Mutating a nanobody against a Streptomycetaceae homeodomain-like protein

The target is a homeodomain-like domain-containing protein from Streptomycetaceae: MNLSSEQIDELRELAGSRHAPADVVLRARLVLWAAEGRRRKDIAELAGVAPNTVDRAKVRYLAGGIAQLASRKPGRGRDQVPRGRGAA

The starting binder is a nanobody (VHH) of 120 residues: QLQLVESGGGLVQAGGSLRLSCTASGRMNYMGWFRQGPGKEREFVARIHWEVGLIYYADSVKGRFTISRDNAKNTLYLQMNSLKSEDTAVYYCAATNSYPRGRVEDFDSWGKGTRVTVSS

The site is mostly helical. Target residues E6, D9, E10 and E13 form an acidic stretch, L14, V24, I66, A67, L69 and A70 offer a nonpolar patch, and a loop contributes S17, H19, A20 and P21. Numbering runs sequentially along each chain, with no antibody scheme applied.

All the structures and binding outcomes here come from computation, and none has been measured. Each mutant is built on the running best and compared with it, beginning with the starting nanobody.

Compared with the running best, does N97G improve binding to the target?

Result: No, predicted binding is on a par. Neither the binder's asparagine nor the glycine replacing it keeps up a contact with the target. Binder H49 stops touching target A67, at no evident cost, and the starting design stays.

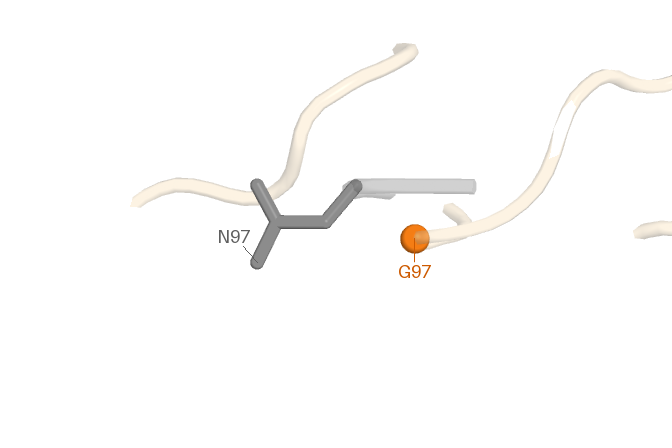
N97G, with the old side chain gray and the new one orange; target residues, blue in these close-ups, are too distant to appear here. Throughout, dashed lines are the polar contacts of just the one model drawn; the discussion ignores those that don't recur across predictions.

Does Y99K reduce how well the binder holds onto the target?

Result: Yes, the predicted hold is greatly reduced. Binder Y99 lies against target D9 and E10 and hydrogen-bonds to E13. Lysine might seem a natural partner for these acids, but the mutant cannot be placed reliably on the target. Positive charge apparently cannot replace the ring and its hydroxyl.

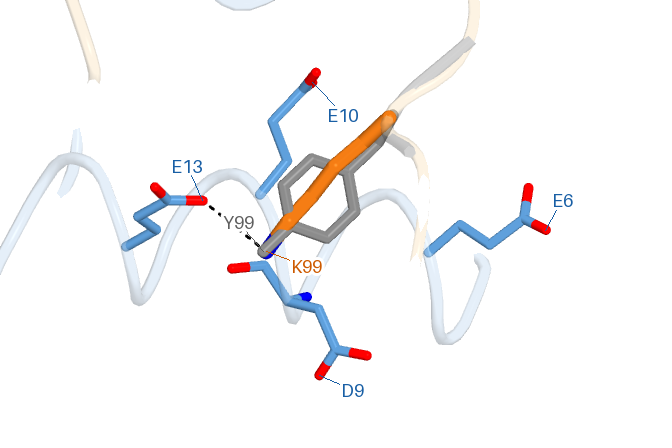
Y99K beside target E6, D9, E10 and E13.

What impact does R101K have on binding strength?

Result: Predicted binding strength increases, and this mutant becomes the running best. Both arginine and lysine form a salt bridge with target D9. Lysine's smaller charged group may sit more comfortably there, though the contacts alone do not explain the gain.

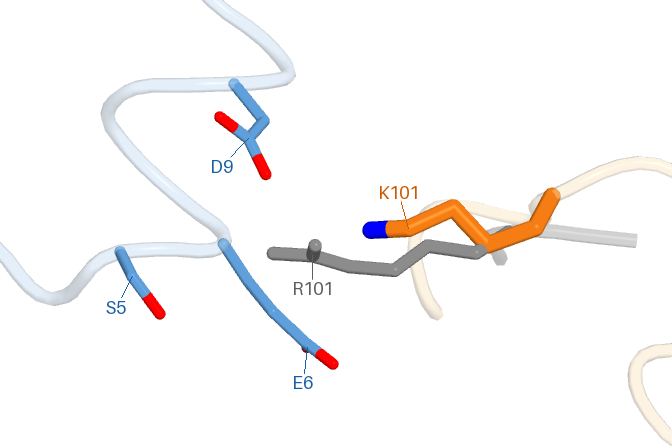
R101K with target S5, E6 and D9.

How does G53P rate as a change to binding?

Result: Harmful, by the prediction. Binder G53 only grazes target H19 and A20, while proline rests against both. Proline also restricts the backbone far more than glycine does, so the added contact may come at the price of a strained binder loop.

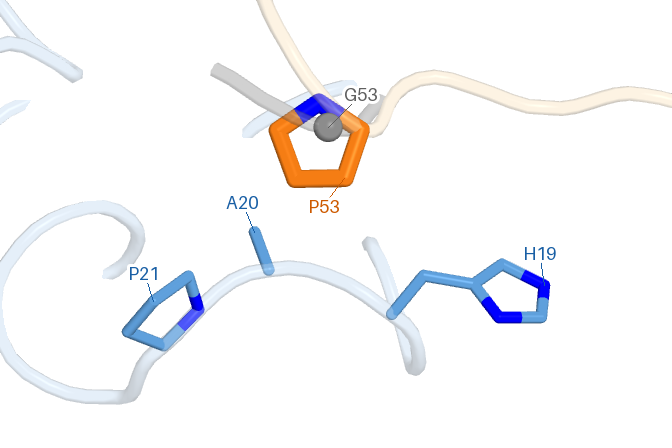
G53P next to target H19, A20 and P21.

Does the Y30R mutant bind better than the running best?

Result: No, predicted binding declines sharply. Binder Y30 hydrogen-bonds to target E10. Arginine could in principle pair with that glutamate, yet no dependable bound arrangement emerges. This suggests that the shape of the side chain matters more here than an opposite charge.

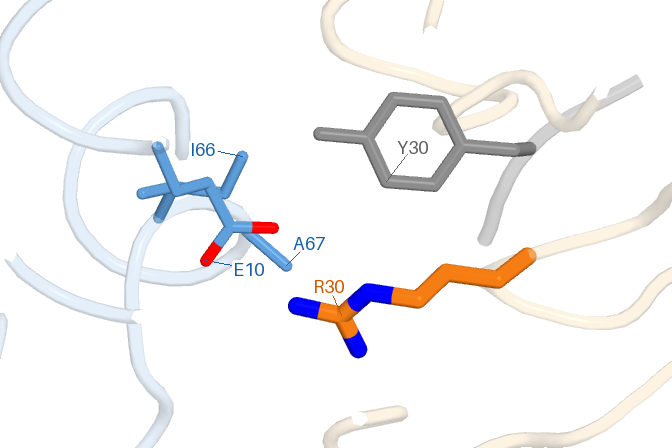
Y30R with target E10, I66 and A67.

Does Y99L loosen the binder's hold?

Result: Yes, the computed hold is much weaker. Leucine is nonpolar and cannot reproduce the hydrogen bond from binder Y99 to target E13, nor lay a flat ring against D9 and E10. As with lysine, the binder's placement becomes uncertain, so there are no new contacts to interpret.

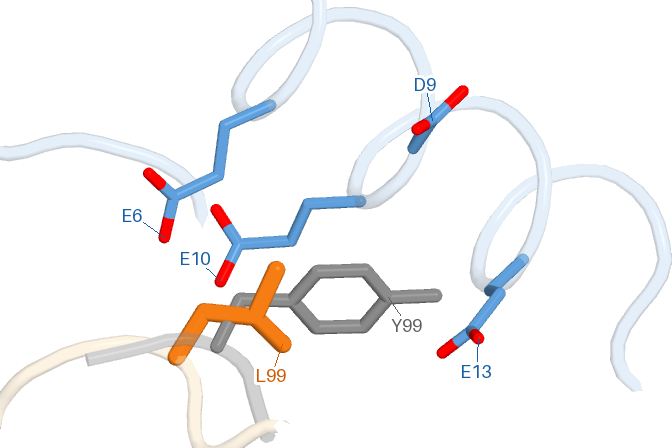
Y99L beside target E6, D9, E10 and E13.

What does V52I do to binding strength?

Result: Modelled binding strength decreases. Binder V52 nestles among target L14, V24, I66, A67 and A70. Isoleucine keeps the last three but loses L14 and V24. Although both side chains are nonpolar, the extra carbon probably keeps isoleucine from settling as deeply into the patch.

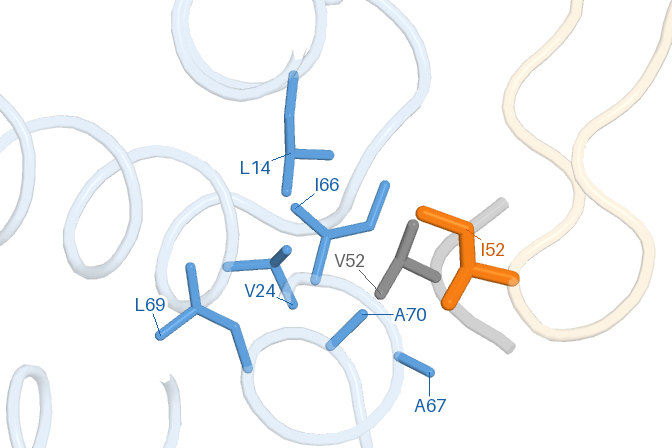
V52I among target L14, V24, I66, A67, L69 and A70.

How should we rate E51Q for binding?

Result: Beneficial, by the prediction, so it joins R101K in the running best. Glutamate and glutamine both lean on target A67, so the contacts give no clear reason. Shedding a negative charge plausibly helps next to a nonpolar patch and a run of acidic residues.

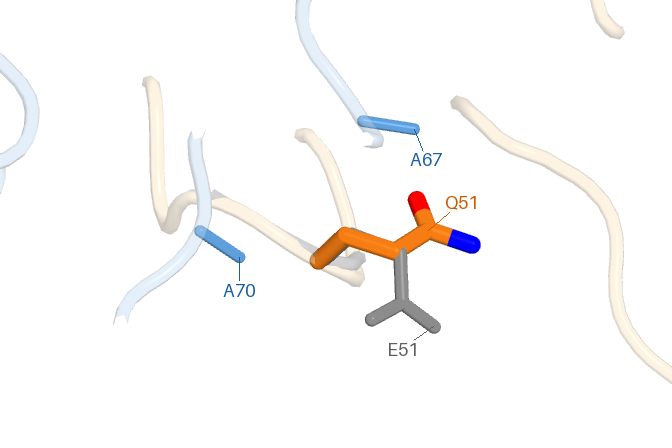
E51Q near target A67 and A70.

Set against the running best, does Y30W improve binding?

Result: No, predicted binding falls a long way. Tryptophan keeps the hydrogen bond to target E10 and also presses against that residue, but the binder shifts. Binder V52 loses target L14 and V24, and binder I55 loses target H19. The larger ring seems to gain local contact by unseating other parts of the interface.

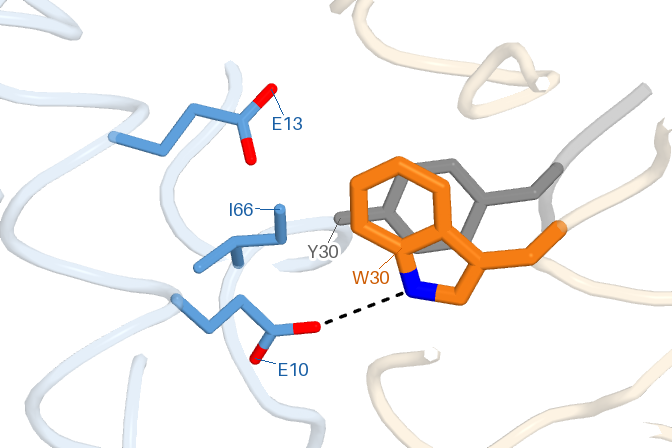
Y30W with target E10, E13 and I66.

Does R47Q weaken the hold on the target?

Result: Yes, the modelled hold is greatly reduced. Binder R47 forms a salt bridge with target E13, whereas the shorter, neutral glutamine makes no lasting contact. The hydrogen bond from binder Y99 to the same glutamate also disappears, hinting that arginine helps hold it in position.

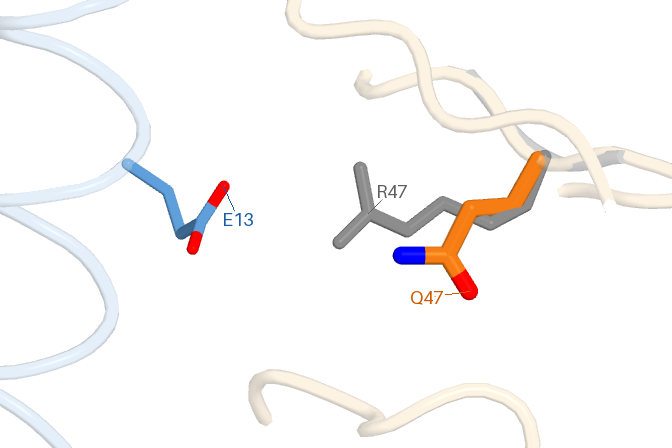
R47Q and target E13.

How does L54N affect binding strength?

Result: Predicted binding strength is about the same, so leucine stays. Binder L54 sits against target E13 and L14. Asparagine, similar in size, still touches L14 and now hydrogen-bonds to E13, which looks like an even exchange of packing for a polar interaction.

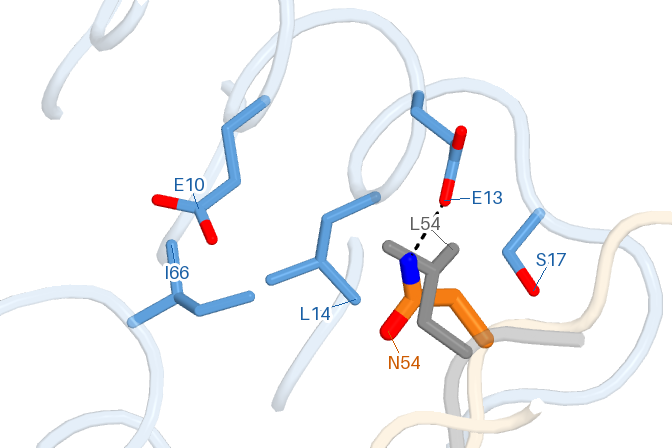
L54N with target E10, E13, L14, S17 and I66.

How does L54F rate as a modification?

Result: Very harmful to predicted binding. Phenylalanine keeps leucine's contacts with target E13 and L14 and reaches I66 as well. However, the binder moves on the target, and binder H49 parts from target A67. The ring is probably too bulky for this space.

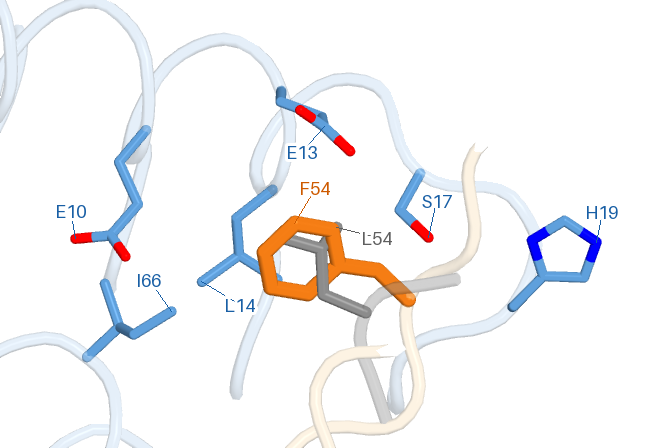
L54F with target E10, E13, L14, S17, H19 and I66.

Does I55H give better binding than the running best?

Result: No, computed binding declines. Both isoleucine and histidine rest on target H19, but with histidine the binder sits differently, and its V52 loses target L14 and V24. The cost may therefore arise at the nonpolar patch, away from the mutation itself.

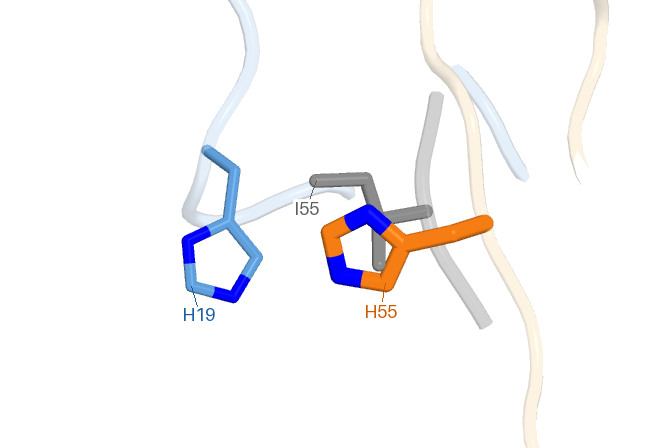
I55H and target H19.

Does R47K reduce the binder's hold?

Result: Yes, the predicted hold is reduced. Lysine preserves the salt bridge with target E13, and binder V52 gains a contact with target A67. The loss is smaller than with glutamine, suggesting that charge does part of the job and that arginine's reach or broad, flat tip does the rest.

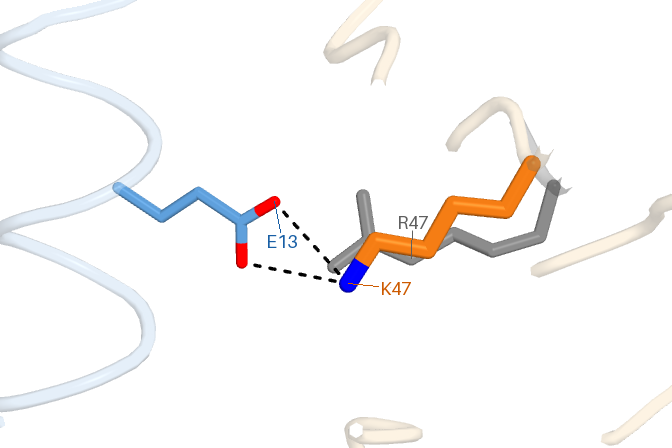
R47K and target E13.

What is the impact of R47L on binding strength?

Result: Predicted binding strength drops steeply. Leucine gives up the salt bridge with target E13 and finds no stable contact in its place. Binder Y99 again loses its hydrogen bond to that glutamate. Both uncharged replacements have this effect, which supports the idea that the two interactions are linked.

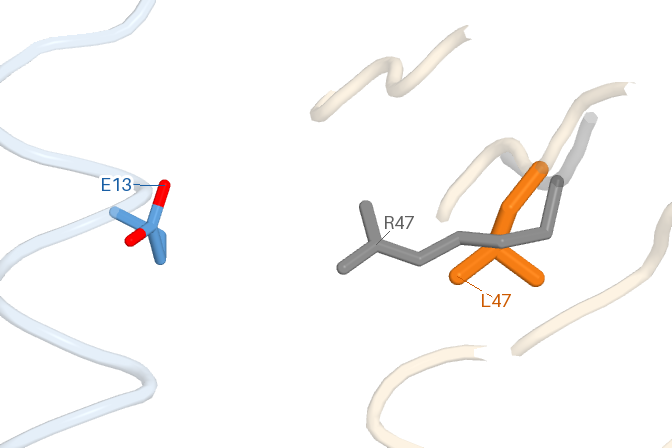
R47L and target E13.

How does Y30R rate now that the running best also carries E51Q?

Result: Very harmful again, by the prediction. The tyrosine that hydrogen-bonds to target E10 is gone, and the mutant has no clearly defined position on the target. Glutamine at binder position 51 does not rescue it.

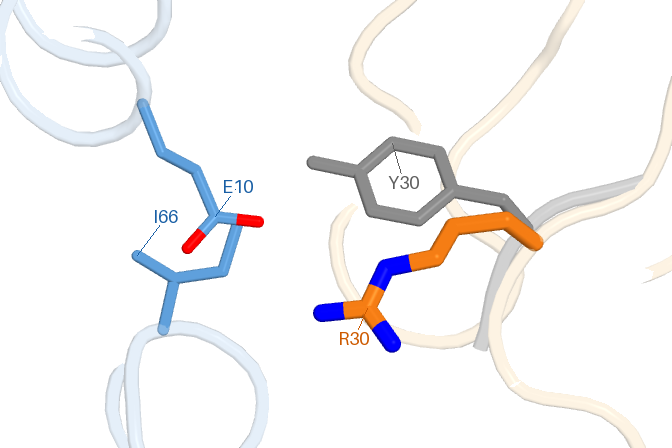
Y30R, laid onto the earlier design's pose, with target E10 and I66.

Compared with the running best, does L54G improve binding?

Result: No, predicted binding declines. Where leucine lies against target E13 and L14, glycine only brushes L14, S17 and A20. Binder Y99 gains some packing against target E13, but apparently too little to make up for the missing side chain.

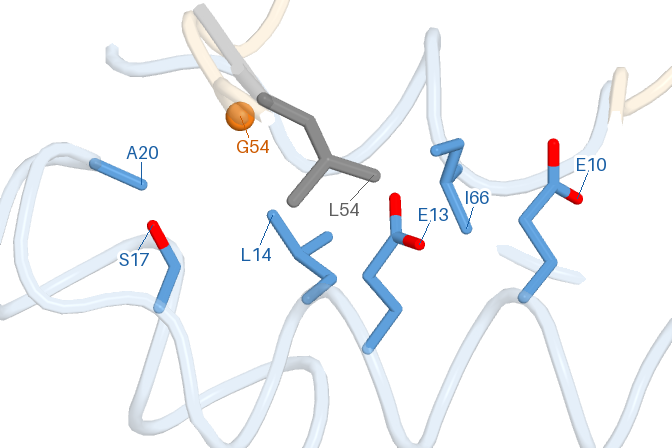
L54G with target E10, E13, L14, S17, A20 and I66.

The best design overall is E51Q/R101K, which is predicted to bind far better than the starting nanobody: QLQLVESGGGLVQAGGSLRLSCTASGRMNYMGWFRQGPGKEREFVARIHWQVGLIYYADSVKGRFTISRDNAKNTLYLQMNSLKSEDTAVYYCAATNSYPKGRVEDFDSWGKGTRVTVSS

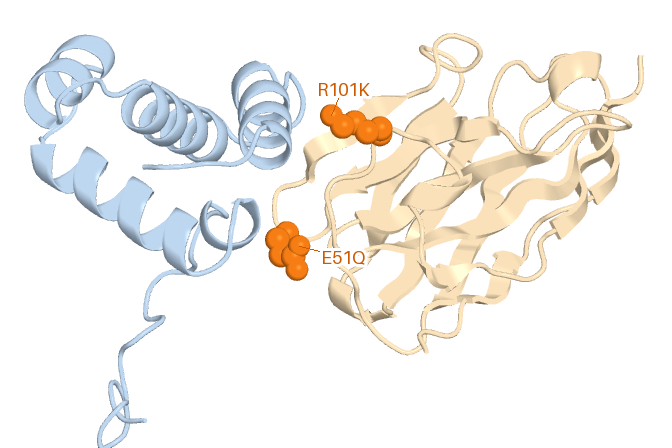
The final complex, with the target pale blue, the binder pale orange and the changed side chains, Q51 and K101, as orange spheres.

What does this target want from a binder? Along its acidic helix, the predictions favor tyrosines and positive charges, each in its own place. Binder Y30 hydrogen-bonds to target E10, while binder Y99 covers target E6, D9 and E10 and hydrogen-bonds to E13. For the salt bridges, arginine is preferred at binder position 47, opposite target E13, and lysine at binder position 101, opposite target D9.

Over the nonpolar patch and the loop, they favor a close fit. Binder V52 settles among target L14, V24, I66 and A70, binder H49 meets target I66 and A67, and binder I55 rests on target H19. In the binder, neutral glutamine does better than glutamate at position 51, glycine does better than proline at 53, and 54 suits a medium-sized side chain, either leucine or asparagine.

The predictions argue against replacing either interface tyrosine, even with a charge that complements the target, and against removing the charge at binder position 47 or the side chain at 54. They also disfavor extra bulk at binder positions 30, 52 and 54, where each larger replacement comes with lost contacts or an uncertain fit.